Client: The target is endo-1,4-beta-xylanase: MTEDPEFRRERMTDPSAQLLRPIIHQWVTADVVNFEAFKLSTADKRDSNRLSIARGAATSAEQAYRDRADAVRRRCEDNGRPYIAPVGVLGLDLSEVESVEIKSPSGDSSRQPLTVWDDSMNSSRPDDHGHIDYNELPPSDKGAYTLVAKTLVARAQKNGWKYKP

The starting binder is: MSLSSEERLRQYREVKGIRDDVLPPLYEIADADVSLETLEAASDIADAYKDLLDAALAGAVGVEEVRARLDEVAARIRERIRRLR

Computed backbone of the complex, before any changes:
Amino acid sequence: MTEDPEFRRERMTDPSAQLLRPIIHQWVTADVVNFEAFKLSTADKRDSNRLSIARGAATSAEQAYRDRADAVRRRCEDNGRPYIAPVGVLGLDLSEVESVEIKSPSGDSSRQPLTVWDDSMNSSRPDDHGHIDYNELPPSDKGAYTLVAKTLVARAQKNGWKYKP
Amino acid sequence: MSLSSEERLRQYREVKGIRDDVLPPLYEIADADVSLETLEAASDIADAYKDLLDAALAGAVGVEEVRARLDEVAARIRERIRRLR
Repeated sequence: MTEDPEFRRERMTDPSAQLLRPIIHQWVTADVVNFEAFKLSTADKRDSNRLSIARGAATSAEQAYRDRADAVRRRCEDNGRPYIAPVGVLGLDLSEVESVEIKSPSGDSSRQPLTVWDDSMNSSRPDDHGHIDYNELPPSDKGAYTLVAKTLVARAQKNGWKYKP
Repeated sequence: MSLSSEERLRQYREVKGIRDDVLPPLYEIADADVSLETLEAASDIADAYKDLLDAALAGAVGVEEVRARLDEVAARIRERIRRLR
């Protein structure tokens, strides 16, 4: 399951629970948020295919933005890079994530591969942290990962910015 | 010789400008034709541009090398789009 055998998580079950995703500058083209916002990065893949979100029950969109901005700023300072502020925060409710369907190549069946977890009980995670688990997607099916990311970003953007500074 | 913060930001904007000109047409093709090949191409190209953006911000490559990589990636994207149409 994970690289850390002590890693703990609890399945989120409230369909209206808000999942907050801070959006960095490189994911945005002329006010359109691209699918990269929900694409697994190399770091996410090393983190067992878990895409980070902030749980709206534990924080606000503004606080999630400020936390991401602080993290980006620290990384830039540590590496001598210019700071580029995040653009804002998008949101999805749990049902919008869990209802994403992937069809078989033949199109004669479908499944809902995404689950969402509260992982904030781990010392390695912020108190508001959770993740979308991509591990039910077939590892060799890069197209499925892209389709999921495009579906999620479209839904998140349709909901509008939860915070924009 | 390392690039200044202003030069790194300028290179970032230049690379992102090229990305912004070429990736949205590919995404529109993927929306209209959701073949696995199209979706994989979009993912692979997005990864390539992310690597260039990170390198530019880190100052890991010089100005001429960034331009050469931008030209190479743009050529690959034009060829990829041609084959999808």

Consultant: All structures and binding outcomes here are computed predictions, not measurements.

Client: What happens with isoleucine in place of both Leu9 and Tyr12 in the binder?

Consultant: Predicted binding is greatly reduced. In the starting design, these first-helix residues share the target's Ile84, with Leu9 also touching its Pro82 and Tyr12 hydrogen-bonding to its His25. Isoleucine cannot make that bond, but either mutation could be responsible.

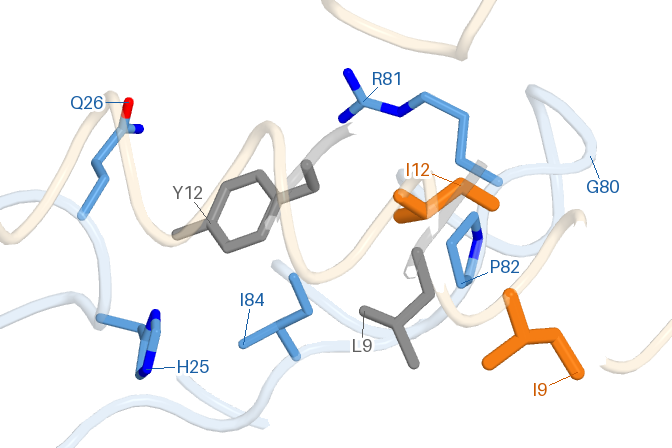
Isoleucine in place of Leu9 and Tyr12, overlaid on the earlier pose near target His25, Pro82 and Ile84, with old side chains gray, new ones orange and target residues blue. Throughout, dashed lines are the polar contacts of just the one model drawn; the text follows the consensus of the predictions, so the two can differ.

Client: And methionine in place of Arg8, with lysine in place of Leu57?

Consultant: Predicted binding is sharply reduced, and no reliable complex emerges. Methionine cannot reproduce Arg8's hydrogen bond to the target's Gly80 backbone. Leu57, on the second helix, lies against target Pro82 and Ile84, a nonpolar patch that may suit a charge poorly.

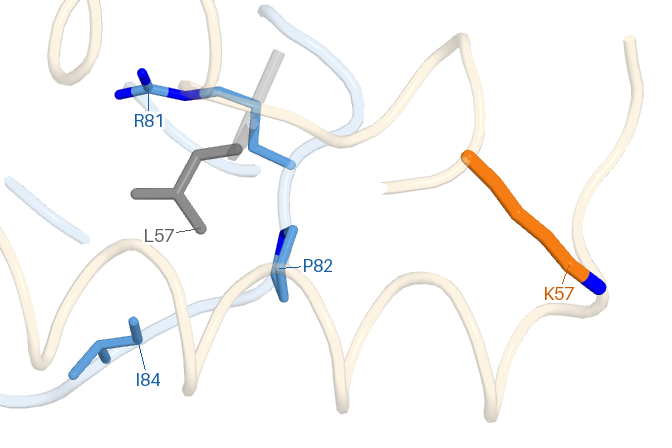
Lysine in place of Leu57, overlaid on the earlier pose near target Arg81, Pro82 and Ile84.

Client: What about leucine in place of Ser5, glutamate in place of Val34 and valine in place of Ala46?

Consultant: Together they leave predicted binding much reduced. Ser5 only grazes target Pro82, and Val34 has no lasting target contact. Ala46 nestles against target Phe35 and Glu36, but this variant cannot separate the three effects.

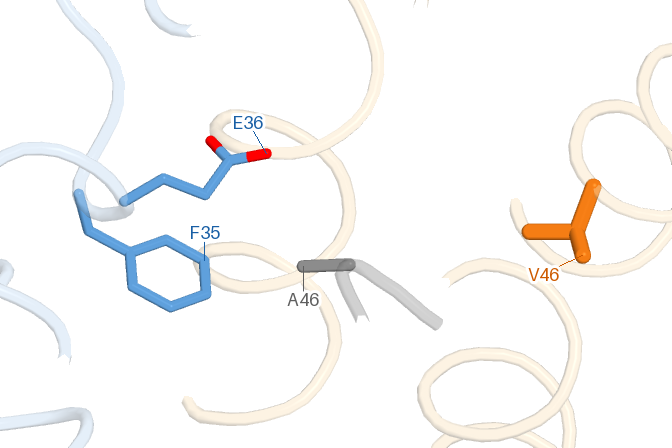
Valine in place of Ala46, overlaid on the earlier pose beside target Phe35 and Glu36.

Client: Aspartate in place of Ala55?

Consultant: Predicted binding is greatly reduced. The contacts do not explain this, since Ala55 makes no steady contact with the target. Aspartate generally favors helices less than alanine, so it may unsettle the second helix.

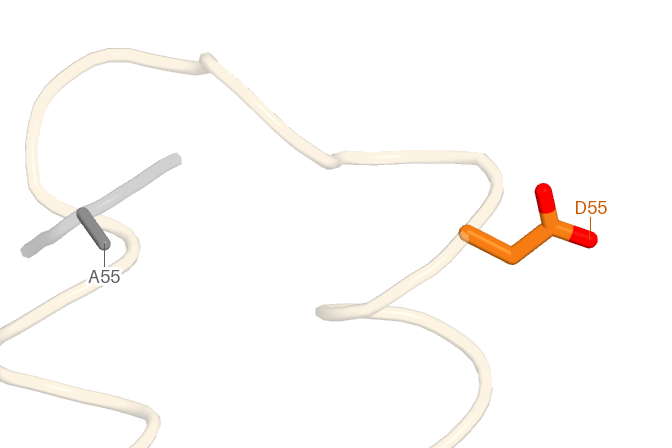
Aspartate in place of Ala55, overlaid on the earlier pose with no target residue nearby.

Client: How about aspartate in place of Arg8, glutamine in place of Tyr12 and phenylalanine in place of Tyr27?

Consultant: Predicted binding is reduced by a wide margin. The original residues hydrogen-bond to the target's Gly80 backbone, His25 and Glu36, respectively. All three bonds are at risk, and without a dependable model of the complex their importance is unclear.

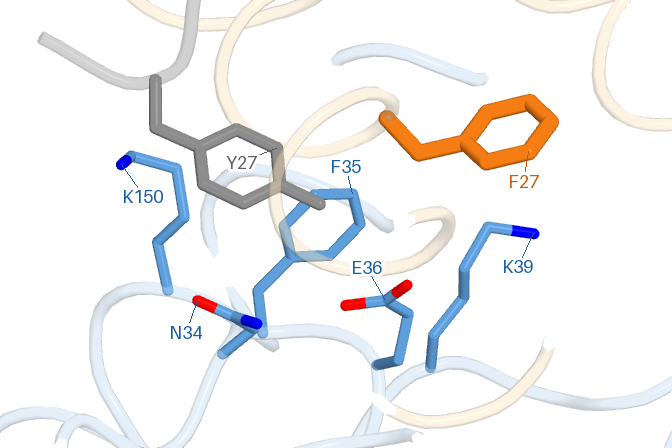
Phenylalanine in place of Tyr27, overlaid on the earlier pose near target Asn34, Phe35 and Glu36.

Client: And proline in place of Ser5, phenylalanine in place of Tyr27 and glycine in place of Ala60?

Consultant: Again, predicted binding is strongly reduced. The hydroxyl that meets target Glu36 is gone, but the binder's backbone could equally be the cause. Proline may disturb the first helix, and glycine may loosen a loop that has no steady target contact at that position.

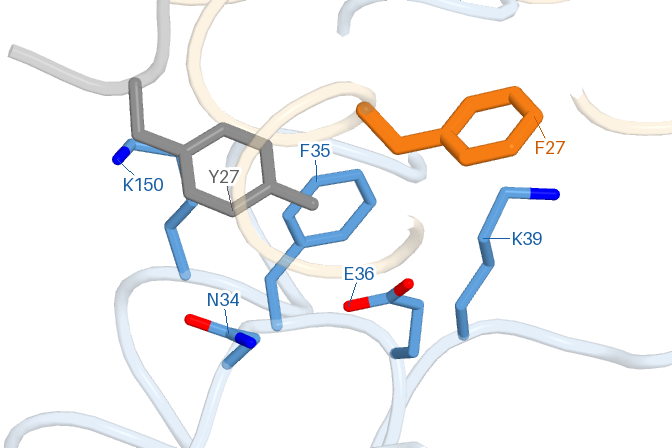
Phenylalanine in place of Tyr27, overlaid on the earlier pose near target Phe35, Glu36 and Lys150.

Client: What does glutamate in place of Val34 do alone?

Consultant: Predicted binding is greatly reduced, so this mutation could account for the earlier triple variant containing it. The contacts offer no reason, as this loop residue does not consistently touch the target.

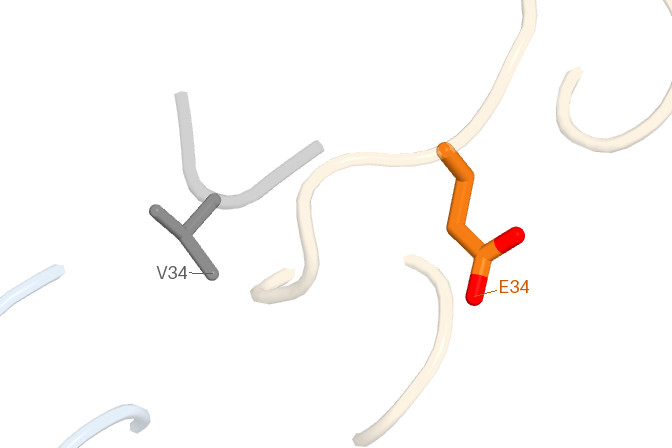
Glutamate in place of Val34, overlaid on the earlier pose with no target residue nearby.

Client: What about lysine in place of Arg19, asparagine in place of Asp20 and phenylalanine in place of Leu57?

Consultant: Predicted binding is heavily reduced. Originally, Arg19 forms a salt bridge with target Glu36, Asp20 hydrogen-bonds to target Thr29, and Leu57 covers target Pro82 and Ile84. Each replacement keeps some of that chemistry, yet the combination cannot be placed reliably.

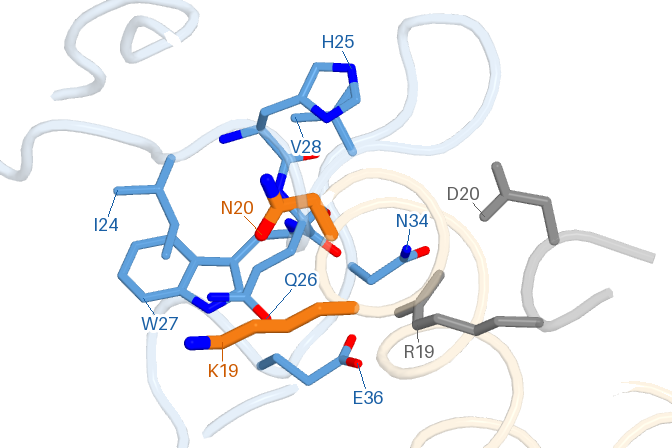
Lysine in place of Arg19 and asparagine in place of Asp20, overlaid on the earlier pose near target Gln26, Trp27 and Glu36.

Client: Phenylalanine in place of both Leu9 and Tyr12, plus leucine in place of Asp20?

Consultant: That leaves predicted binding greatly reduced. The side-chain hydrogen bonds to target His25 and Thr29 become impossible, and position 9 brings more bulk toward target Pro82 and Ile84. Extra nonpolar surface apparently does not compensate.

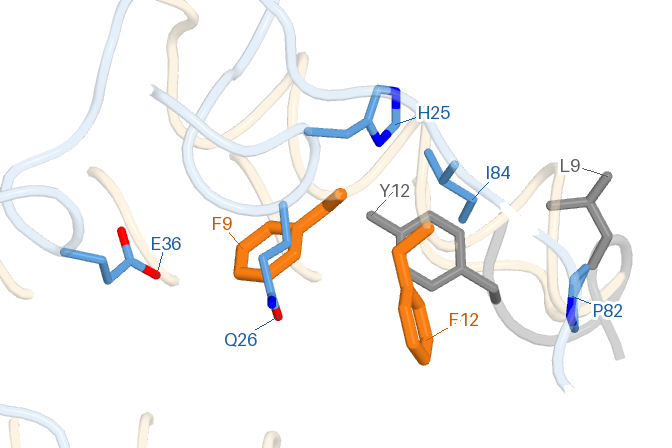
Phenylalanine in place of Leu9 and Tyr12, overlaid on the earlier pose near target His25, Pro82 and Ile84.

Client: And phenylalanine in place of Tyr27, with serine in place of Ala30?

Consultant: Predicted binding is greatly improved, and this becomes the current lead. The ring leaves target Asn34 and Glu36, keeps its contact with Phe35 and now rests against Thr146 and Lys150. Ala30 only brushes target Lys150, and Ser30 has no steady partner. Losing the hydroxyl may let the ring settle better, but neither mutation is isolated, and Phe27 also appears in two variants that fare badly.

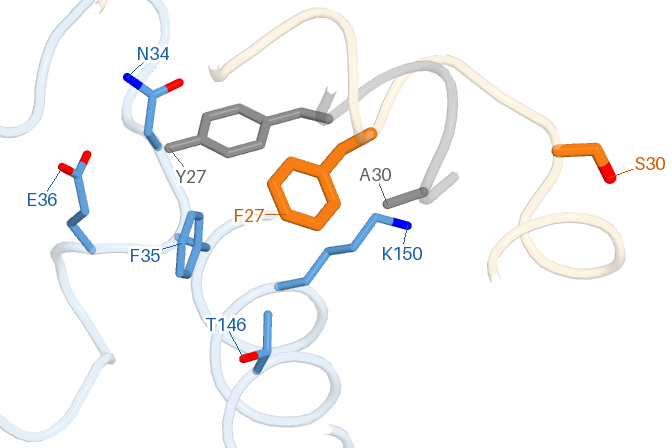
Phenylalanine in place of Tyr27 and serine in place of Ala30, with target Phe35, Thr146 and Lys150.

Client: How about methionine in place of Lys16, and aspartate in place of both Ser43 and Lys50?

Consultant: Against the current lead, predicted binding is sharply reduced. Lys16 lies along target His25 and Gln26 and hydrogen-bonds to the Val28 backbone, a bond methionine cannot donate. Ser43 bonds to target Lys39, while Lys50 skims target Gln26. The lost amine or the more negative charge could be responsible.

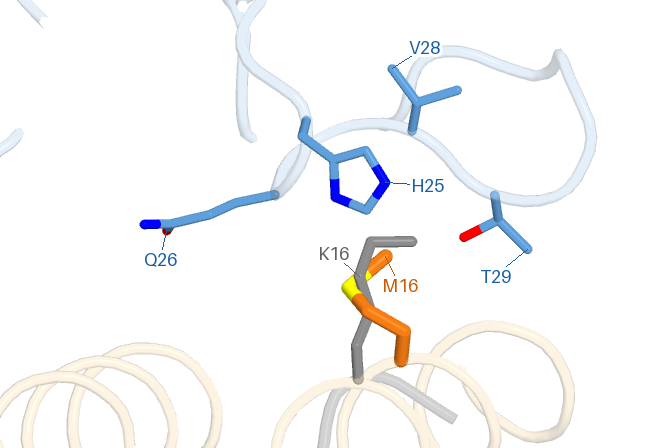
Methionine in place of Lys16, overlaid on the earlier pose near target His25, Gln26 and Val28.

Client: Arginine in place of Leu36?

Consultant: Predicted binding is improved, so the current lead takes on Arg36. Leucine at this second-helix position touches only target Gly143. Arginine keeps that contact and adds a salt bridge to target Asp141 and a hydrogen bond to the Lys103 backbone, which plausibly explains the gain. Elsewhere, binder Asp54 pairs with target Arg81, while binder Leu57 leaves target Ile84.

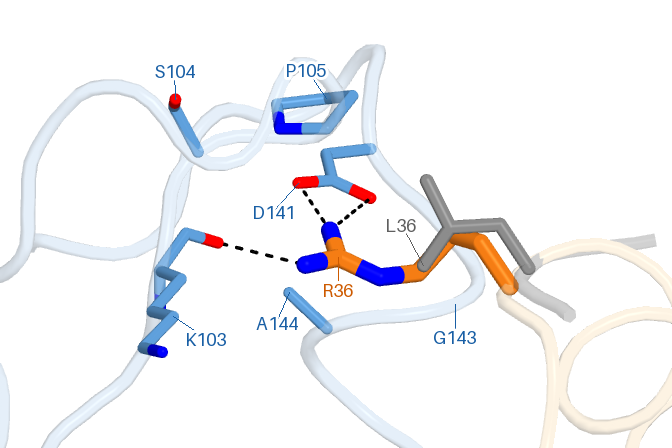
Arginine in place of Leu36, with target Lys103, Asp141 and Gly143.

Client: What about tyrosine in place of Phe27, leucine in place of Arg36 and serine in place of Ala58?

Consultant: Predicted binding is reduced. Tyr27 hydrogen-bonds to target Asn34, but Leu36 gives up target Asp141 and Lys103, and Ser58 scarcely reaches target Arg81. That fits a useful polar contact at position 36, without proving it is the cause.

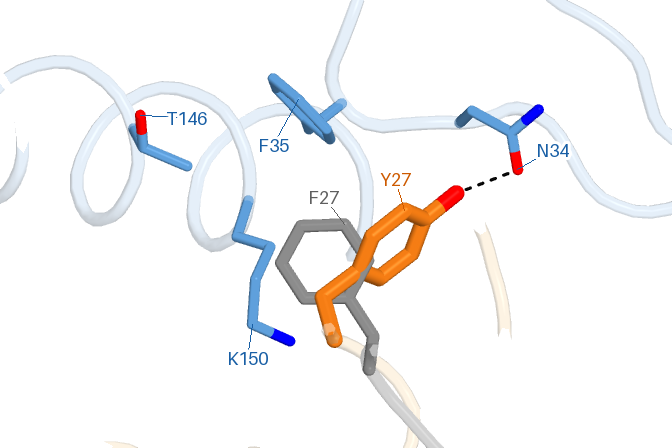
Tyrosine in place of Phe27, with target Asn34, Phe35 and Lys150.

Client: Glutamine in place of Arg19?

Consultant: Predicted binding is greatly reduced. From the first helix, Arg19 hydrogen-bonds to the target's Thr29 and its Gln26 and Trp27 backbones, and forms a salt bridge with Glu36. The shorter, neutral glutamine only grazes Gln26 and Thr29. Binder Tyr12 and Lys16 lose contacts too, suggesting that Arg19 anchors this region.

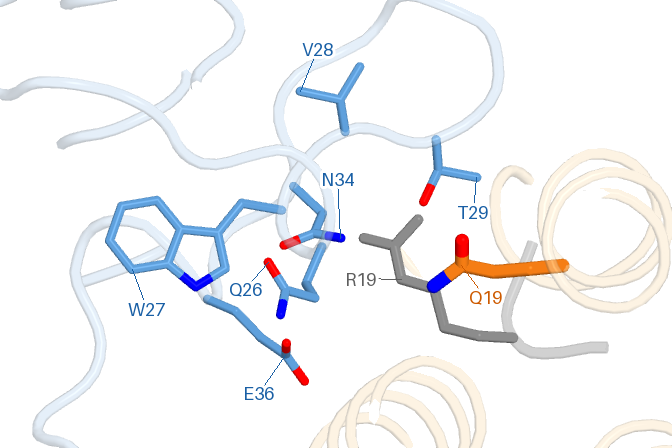
Glutamine in place of Arg19, with target Gln26, Trp27, Thr29 and Glu36.

Client: And histidine in place of Tyr12, with arginine in place of Asp54?

Consultant: With these, predicted binding is much reduced and the binder's placement is uncertain. Histidine may be too short to match Tyr12's contacts with target His25, Gln26 and Ile84. Arginine puts a like charge where Asp54 pairs with target Arg81. Either could matter.

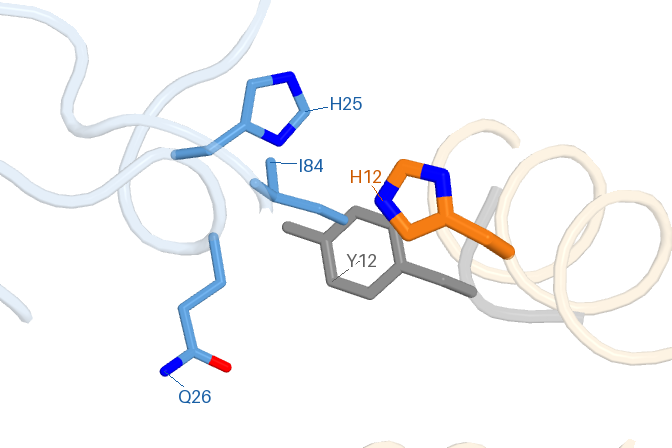
Histidine in place of Tyr12, overlaid on the earlier pose near target His25, Gln26 and Ile84.

Client: What does valine in place of Ala46 do alone?

Consultant: Predicted binding is strongly reduced. In the current lead, Ala46 fits against target Phe35, Glu36 and Lys39. A larger, wholly nonpolar group may sit poorly beside those charges, though there is no trustworthy structure to confirm it.

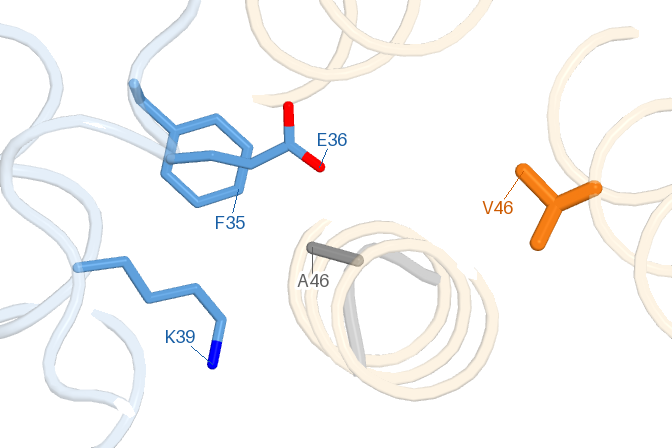
Valine in place of Ala46, overlaid on the earlier pose beside target Phe35, Glu36 and Lys39.

Client: Lysine in place of Arg19?

Consultant: Predicted binding is essentially unchanged, and the current lead keeps arginine. Lysine loses target Trp27 and Thr29 but preserves the Glu36 salt bridge and the Gln26 backbone bond. Compared with glutamine, this suggests that a long, positive side chain matters most.

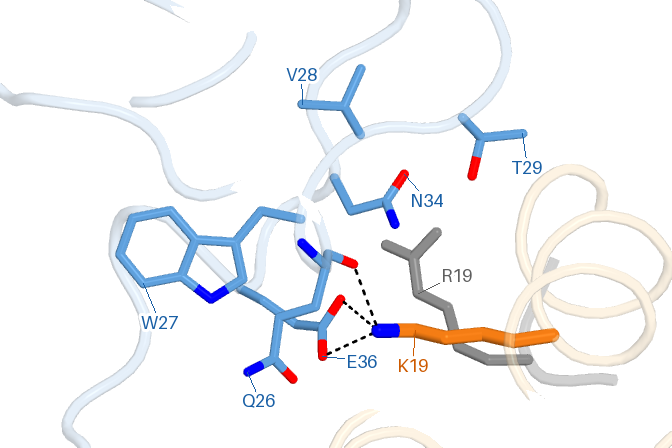
Lysine in place of Arg19, with target Gln26, Thr29 and Glu36.

Client: How about glutamine in place of Arg36, threonine in place of Ala46 and leucine in place of Asp54?

Consultant: Predicted binding is improved, and all three mutations enter the current lead. Gln36 holds target Asp141 through a hydrogen bond, Thr46 rests on target Phe35 and Glu36, and Leu54 hardly touches target Arg81. Both former salt bridges disappear, so these contacts do not readily explain the gain, although binder Arg19 and Phe27 pick up target Asn34. Threonine is about valine's size, so its hydroxyl may suit this site, or the other mutations may compensate.

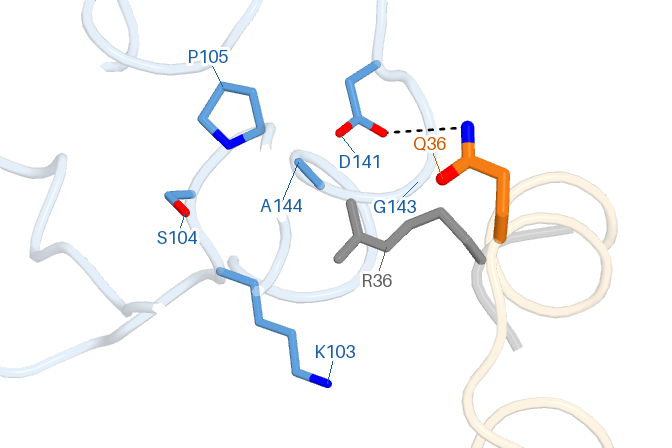
Glutamine in place of Arg36, with target Lys103, Asp141 and Gly143.

Client: Which design comes out best overall?

Consultant: That one, with predicted binding greatly improved over the start. It carries Phe27, Ser30, Gln36, Thr46 and Leu54: MSLSSEERLRQYREVKGIRDDVLPPLFEISDADVSQETLEAASDITDAYKDLLLAALAGAVGVEEVRARLDEVAARIRERIRRLR

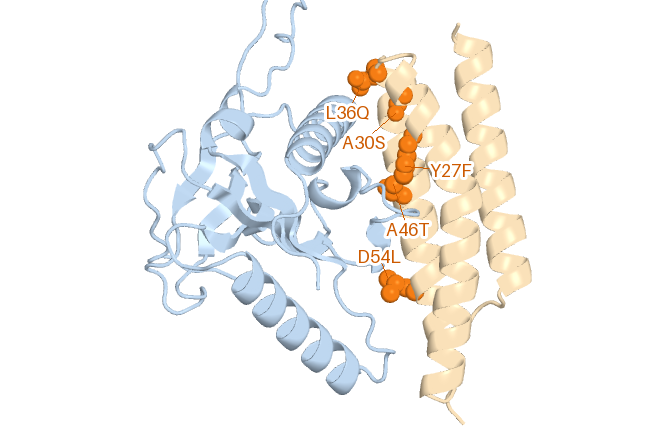
The final complex, with the target pale blue, the binder pale orange and side chains that differ from the start as orange spheres.

Client: So what does this target want from a binder?

Consultant: On the first helix, the predictions favor arginine or lysine at 19, facing target Glu36, and phenylalanine at 27 against target Phe35, accompanied by serine at 30. The best design also retains Leu9, Tyr12, Lys16 and Asp20 along the target's Pro82, Ile84 and His25 to Thr29, though these are only mutated in combinations.

On the second helix, they favor a polar side chain at 36 that reaches target Asp141, and alanine at 46, or threonine alongside Gln36 and Leu54. Binder Leu39 supplies nonpolar contact around target Leu147. Across both helices, binder Asp31, Asp44 and Asp47 pair with target Lys150, Lys142 and Lys39, although no variant tests them or Leu39.

The predictions argue against glutamine at 19, valine at 46, glutamate at 34 and aspartate at 55. The last two suggest caution even at positions with no steady target contact.